The starting design is a 76-residue minibinder modelled against the UPF0102 protein HNQ39_003047 from Armatimonas. Its first strand pairs with a strand of the target, while its first helix and the region around its second strand add contacts nearby. All structures and binding outcomes described here are computed, not measured.

Target sequence: MSSTRAVGTLGEEAAVAFLERRGLRLVDTNVQFGPKSGLKGELDIIAWDDDTLAFIEVKTRHGRPGRVAPSENITPAKRRQLALLAHTYAARHGLLESDDLSLRFDVVSVFLGDDNTVLAVHHTKGAFIDGD

Starting binder sequence: MSEARRRQARRLLELLAERLDEPTMAVVRRDRVKIFSLEITRPYPVTLPAGASEEELVGLAEEVEAAFRAQARARR

The two are predicted to dock like this:
Amino acid sequence: MSSTRAVGTLGEEAAVAFLERRGLRLVDTNVQFGPKSGLKGELDIIAWDDDTLAFIEVKTRHGRPGRVAPSENITPAKRRQLALLAHTYAARHGLLESDDLSLRFDVVSVFLGDDNTVLAVHHTKGAFIDGD
Amino acid sequence: MSEARRRQARRLLELLAERLDEPTMAVVRRDRVKIFSLEITRPYPVTLPAGASEEELVGLAEEVEAAFRAQARARR
Repeated sequence: MSSTRAVGTLGEEAAVAFLERRGLRLVDTNVQFGPKSGLKGELDIIAWDDDTLAFIEVKTRHGRPGRVAPSENITPAKRRQLALLAHTYAARHGLLESDDLSLRFDVVSVFLGDDNTVLAVHHTKGAFIDGD
Repeated sequence: MSEARRRQARRLLELLAERLDEPTMAVVRRDRVKIFSLEITRPYPVTLPAGASEEELVGLAEEVEAAFRAQARARR
């Protein structure tokens, strides 16, 4: 049995495939900021959902989701971090030059079986709003 | 992006911080890594082979540094 892929990579690939099948248009993935940026963390997936630019965090876990959807809780500190990263990213791509730009922060939860097959993908649109 | 490539991209950003005054970021677009200066608008694409050595990453950092410095001069 060979398992040369990291679990996080499998989750991100599954999330991208799921999002594209749902009609979102992939822009970038795996945004990392250098040490002199003053920023910590990274952005996992950036995609257009129609006219809304979605910043999507991927959570990958083993096991079935059960009957109750897992918590998509993101702490206030994490929310502020993600918002700052998203705005920095959008400014460099010229996206904040439009009054019509809508930013949204989503979570995609990927559930893997013991053999790393994808059991389920849950997409929570608007898991939080910038400024909350 | 694979975990190995993610680690290499982070290392490349660290090497760039040693060479450049401006902050940078890295993204994956169409299976290629692109390096942005947060102060210069045009990105510089790099190819991060699986298992890139430290020496290869230093070479890439030098290449990106040269490109960004050339872009900065051209804006005068």

Binder Thr24, Ala26 and Val28 form backbone hydrogen bonds with target Gly34, Gln32 and Thr29, respectively. The alternating binder side chains, Met25, Val27 and Arg29, meet a surface running from target Phe33 and Tyr89 to Asp28. The binder helix lies along target Gln32 to Lys36, and binder Phe36 and Leu38 reach the target helix bearing Thr88, Arg92 and His93. This design is the first reference, the best so far, on which substitutions are made and against which they are judged.

Trial 1 changes Asp21 to Pro and Met25 to Val, and is predicted to impair binding severely. In the reference, loop residue Asp21 only grazes target Lys36, whereas Met25 rests against target Phe33 and Tyr89. The variant cannot be placed reliably. Valine may be too short to reach those rings, or proline may distort the loop leading into the strand.

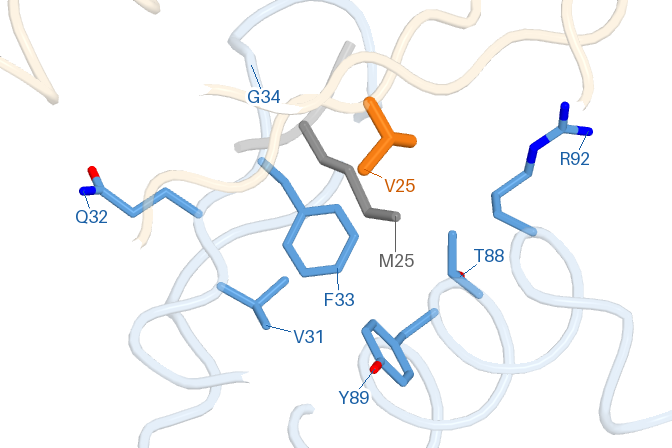
Met25 to Val, overlaid on the reference pose near target Phe33 and Tyr89, with the old side chain gray, the new one orange and target residues blue. Dashes in these pictures mark polar contacts in a single prediction; the discussion ignores those that don't recur across predictions.

In trial 2, Val27 to Ala with Pro49 to Ser is predicted to be strongly deleterious. Binder Val27 sits against target Asp28 and Val31, while Pro49 occupies a loop with no consistent target contact. No dependable binding mode emerges. Alanine offers less nonpolar surface and serine may loosen the binder's fold, but this pair does not show which matters.

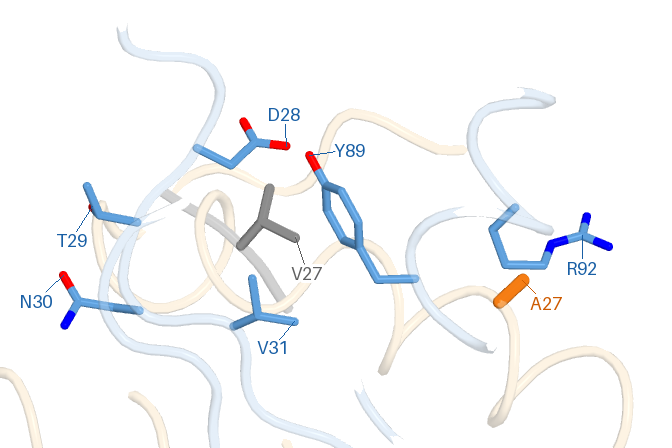
Val27 to Ala, overlaid on the reference pose beside target Asp28 and Val31.

Trial 3 combines Ser2 to Asp with Leu13 to Asp, and predicted binding is greatly impaired. Binder Ser2 merely brushes target Thr9, but Leu13, in the helix, covers target Gln32, Phe33 and Gly34. The variant's position is uncertain. A plausible cause is the cost of burying a carboxylate where a hydrophobic side chain fits.

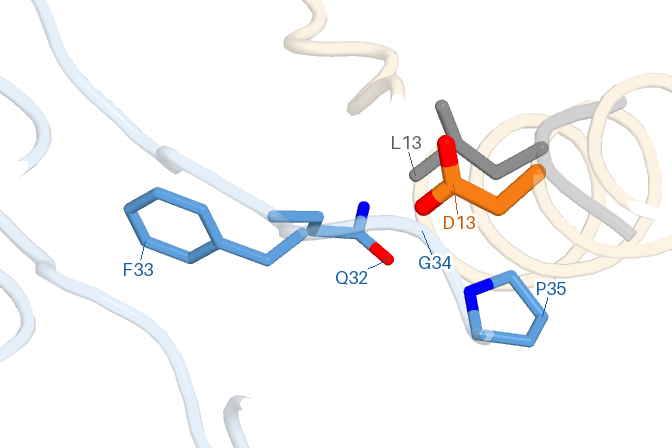
Leu13 to Asp, overlaid on the reference pose along target Gln32 to Pro35.

Val28 to Trp and Ser37 to Asp, in trial 4, are predicted to impair binding. The tryptophan keeps the strand pairing with target Thr29, leans on Asn30 and hydrogen bonds to Gln32. In the binder's second strand, Asp37 gains a backbone hydrogen bond to target Arg92. However, binder Arg29 loses its packing with target Asp28 and its bond to His93, engaging the backbone of target Val27 instead. That rearrangement may outweigh the added contacts.

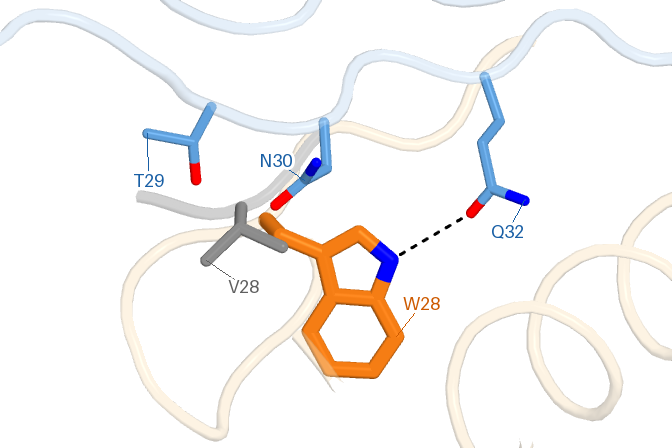
Val28 to Trp, with target Thr29, Asn30 and Gln32.

Trial 5 introduces Val27 to Asn and Leu38 to Thr, a pair predicted to be highly deleterious. Binder Val27 normally meets target Asp28 and Val31, and loop residue Leu38 lies against target Thru88's helix at Thr88 and Arg92. Both replacements are more polar, which may weaken these separate patches, although there is no trustworthy pose to confirm it.

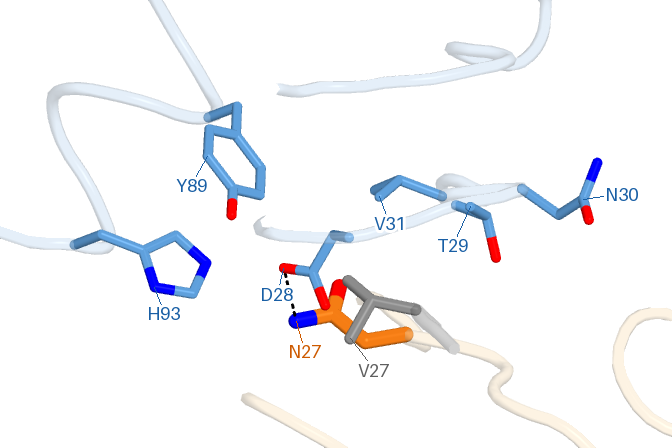
Val27 to Asn, near target Asp28, Val31 and Tyr89.

Trial 6 changes Ala17 to Gly and Ile40 to Gly, and is predicted to improve binding greatly. Binder position 17, in the helix, gives up packing against target Pro35 and Lys36 but keeps its backbone hydrogen bond to Lys36. Loop position 40 skims target Arg92 both before and after. The contacts do not explain the gain; glycine may relieve crowding or permit a better backbone conformation at either site. Both substitutions pass into the new reference.

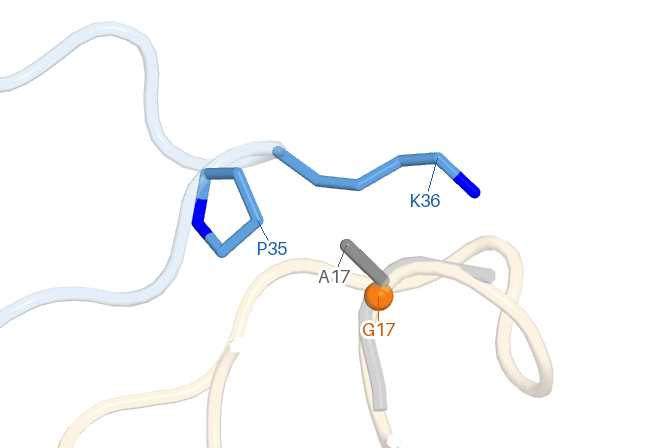
Ala17 to Gly, with target Pro35 and Lys36.

In trial 7, Ala9 to Asp with Gly17 to Leu is predicted to be deleterious. Binder position 9 loses its faint contact with target Gln32, and Leu17 meets target Gly34 in place of the bond to Lys36. The binder shifts: its Arg10 gains a salt bridge to target Glu12, while its Arg6 loses one to Glu42. The bulk of leucine may displace the helix, though the aspartate could also contribute.

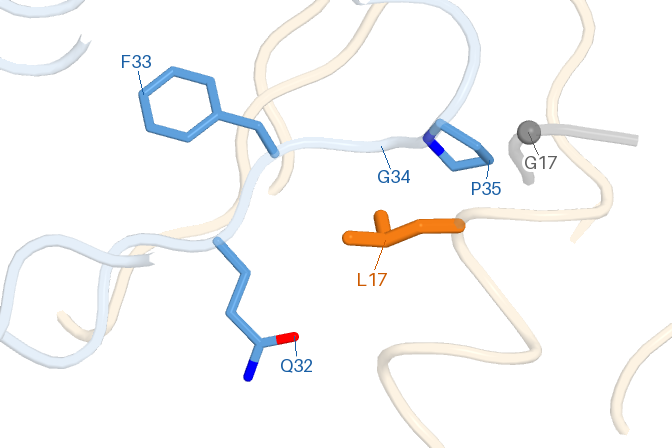
Gly17 to Leu along target Gln32 to Pro35, with the old binder overlaid on the new pose.

Trial 8 pairs Gly17 to Met with Val28 to Leu and is predicted to impair binding sharply. Both original residues act through their backbones, Gly17 with target Lys36 and Val28 with target Thr29. The variant has no reliable placement. Methionine may crowd the helix contact, and leucine favors strand geometry less than β-branched valine does.

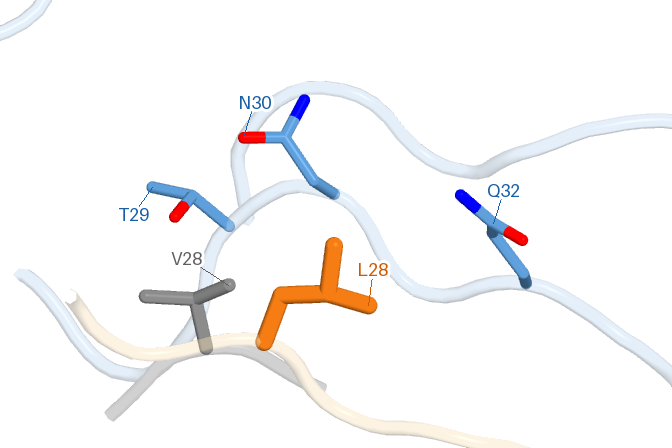
Val28 to Leu, with target Thr29, Asn30 and Gln32.

Glu3 to Lys and Arg29 to Lys, in trial 9, are predicted to be strongly deleterious. Binder Lys29 retains the salt bridge to target Asp28 and bonds to the backbone of target Val27, but lacks arginine's packing against Asp28 and hydrogen bond to His93. Binder position 3 stays against target Arg5, now with the same charge. Repulsion there, or loss of the broad guanidinium group at position 29, could account for the decline.

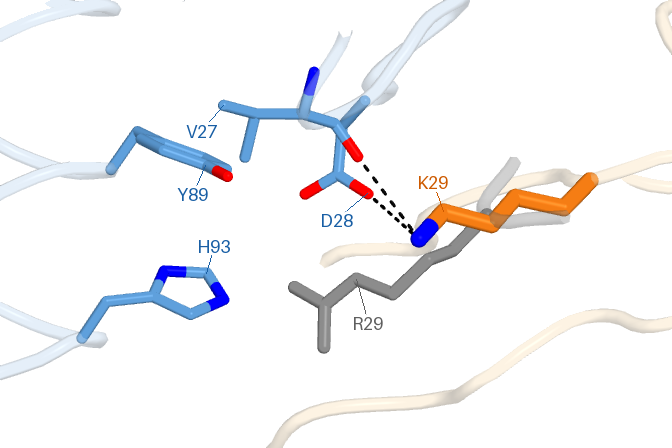
Arg29 to Lys, with target Val27, Asp28, Tyr89 and His93.

Trial 10 changes Val27 to Thr and Arg29 to Asp, and predicted binding is severely impaired. Threonine, similar to valine in shape, preserves the contacts with target Asp28 and Val31. Binder Asp29 holds no lasting contact, so its links to target Asp28 and His93 disappear. The charge reversal is the likelier cause, although it is not tested alone.

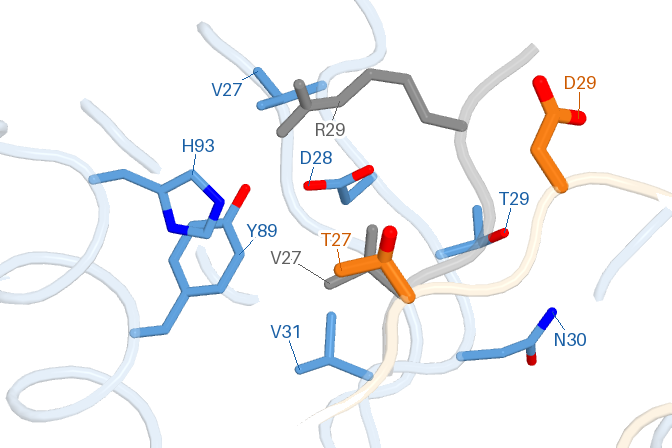
Val27 to Thr and Arg29 to Asp, near target Asp28, Val31 and His93.

In trial 11, Glu14 to Gln with Arg29 to Glu is predicted to impair binding greatly. Helix position 14 remains at the fringe of target Pro35. Binder Glu29 puts a negative charge near target Asp28, turning attraction into probable repulsion. Elsewhere, binder Val27 parts from target Val31 and binder Arg6 from target Glu42, suggesting a wider disturbance.

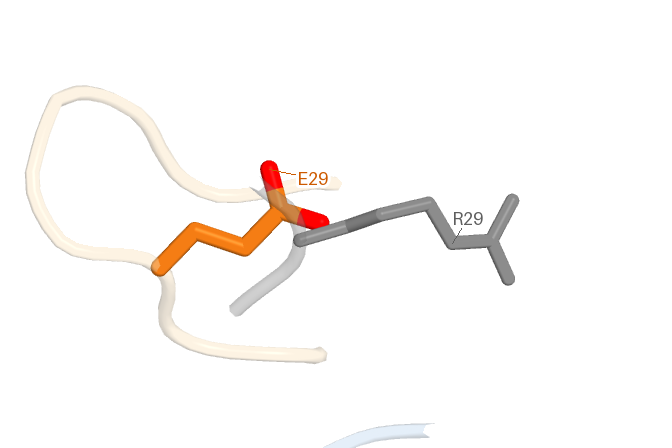
Arg29 to Glu, with the old binder overlaid on the new pose.

Trial 12 introduces Met1 to Leu and Leu38 to Phe, which together are predicted to be roughly neutral. Binder Leu1 touches target Asn30 as methionine does. Phe38 keeps the contacts with target Thr88 and Arg92 and extends to Phe33 and Ser37, while binder Met25 trades target Tyr89 for His93. Both sites appear to tolerate these hydrophobic exchanges, and the reference is unchanged.

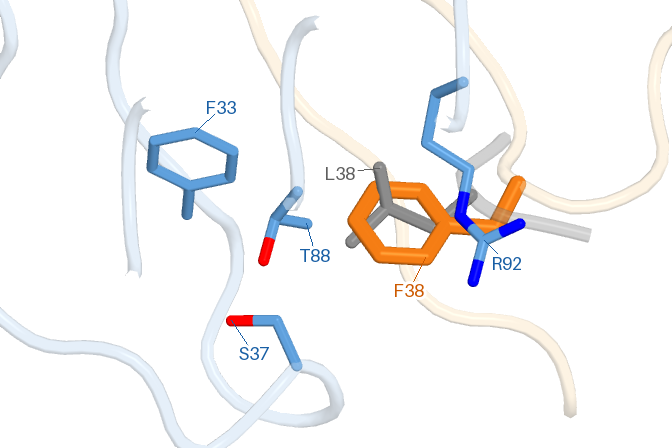
Leu38 to Phe, with target Phe33, Ser37, Thr88 and Arg92.

Leu38 to Lys and Glu39 to Asp, in trial 13, are predicted to be highly deleterious. Binder Glu39 has no regular partner on the target, whereas Leu38 contacts target Thr88 and Arg92. No convincing pose is found. Lysine would bring a positive charge beside that arginine and disrupt nonpolar packing, making it the more plausible cause.

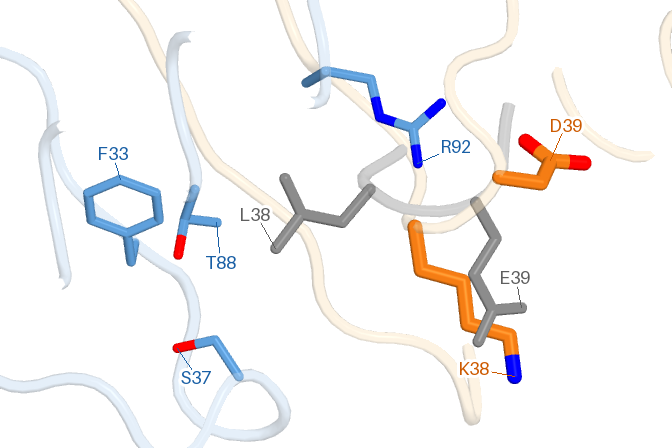
Leu38 to Lys and Glu39 to Asp, overlaid on the reference pose near target Thr88 and Arg92.

Trial 14 combines Arg10 to Glu with Phe36 to Ala and is predicted to impair binding severely. Helix position 10 keeps a marginal contact with target Gln32. In the second strand, position 36 still grazes target Arg92 but no longer reaches His93. Such small changes do not explain so large an effect. Glutamate may be unfavorable near the target's acidic residues, or the phenyl ring may support the binder's own fold.

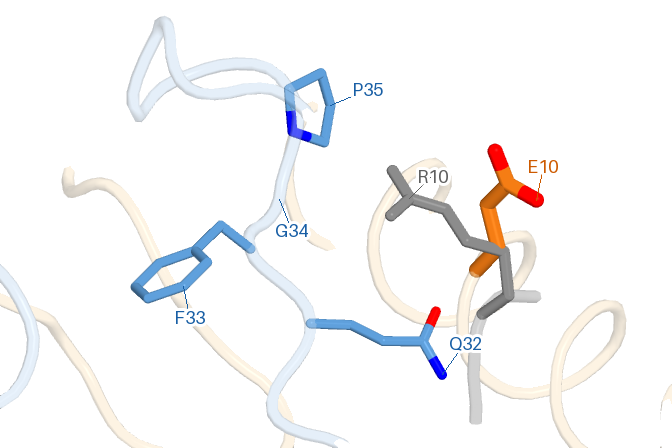
Arg10 to Glu, along target Gln32 to Pro35.

In trial 15, Ala9 to Val with Val27 to Ala is predicted to be beneficial. Binder Val9 now packs against target Gln32, while Ala27 keeps contact with target Asp28 and releases Val31. Binder Val28 adds backbone hydrogen bonds to target Thr29 and Asn30, suggesting closer strand pairing, and Met1 bonds through its backbone to target Glu12. Binder Arg6 loses its links to target Glu12 and Gln32, and Arg29 its salt bridge to Asp28. Because Ala27 also appears in trial 2, its effect cannot be read apart from the accompanying substitution. This variant becomes the reference.

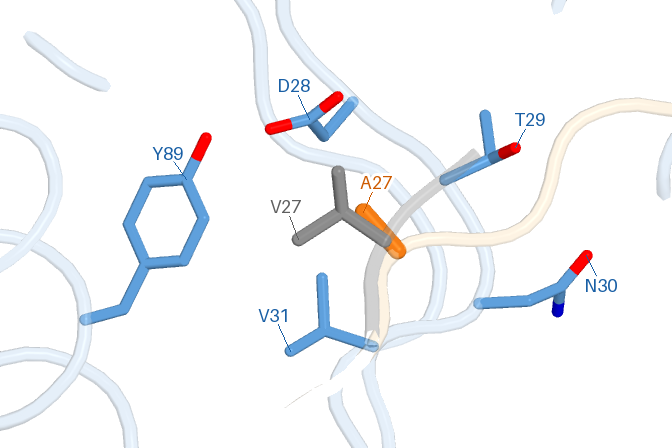
Val27 to Ala, with target Asp28 to Val31 and Tyr89.

Trial 16 changes Met1 to Tyr and Ser2 to Asn, a pair predicted to be strongly deleterious. Binder Met1 nestles against target Asn30 and Gln32 with its backbone bonded to Glu12, while Ser2 lightly touches target Thr9. The variant cannot be positioned with confidence. A rigid aromatic ring may fit poorly where methionine and leucine are accommodated.

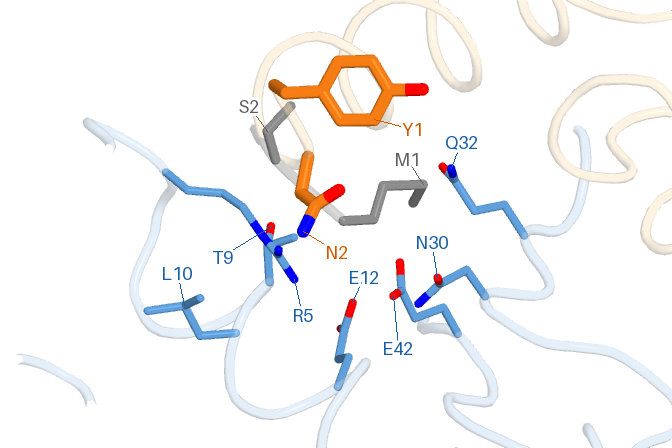
Met1 to Tyr and Ser2 to Asn, overlaid on the reference pose near target Thr9, Glu12, Asn30 and Gln32.

The best design is that of trial 15, carrying Ala9 to Val, Ala17 to Gly, Val27 to Ala and Ile40 to Gly. It is predicted to bind far better than the start, through a confidently modelled interface.

Final binder sequence: MSEARRRQVRRLLELLGERLDEPTMAAVRRDRVKIFSLEGTRPYPVTLPAGASEEELVGLAEEVEAAFRAQARARR

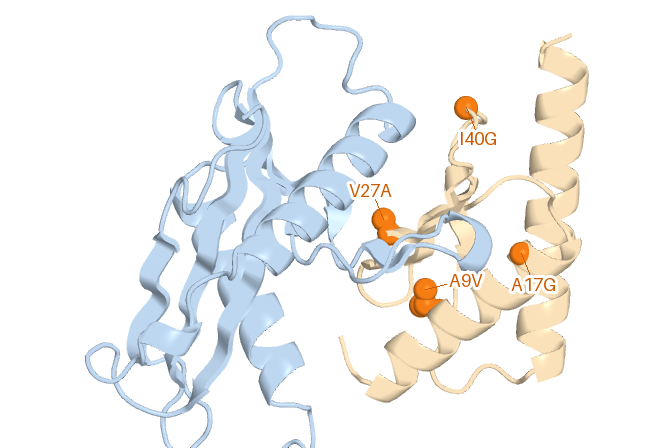
The final complex, with the target pale blue, the binder pale orange and side chains that differ from the start as orange spheres.

The predictions favor a binder whose positions 24, 26 and 28 pair through the backbone with the target stretch from Thr29 to Gly34. Hydrophobic binder side chains surround this pairing: Met1 on target Asn30, Leu13 and Met25 on Phe33, Phe36 on His93, and leucine or phenylalanine at 38 on Thr88 and Arg92. Basic residues suit the target's acidic patches; in the final model, binder Arg6 pairs with target Glu42, Arg29 and Arg30 with Glu13, and Lys34 with Asp28. Glycines at binder positions 17 and 40 are favored together, as is Val9 with Ala27. With the caution that every substitution comes in a pair, the predictions argue against acidic residues at binder positions 10, 13 and 29, larger side chains at 17 and 28, smaller ones at 25 and 36, polar or charged residues at 38, and tyrosine at 1.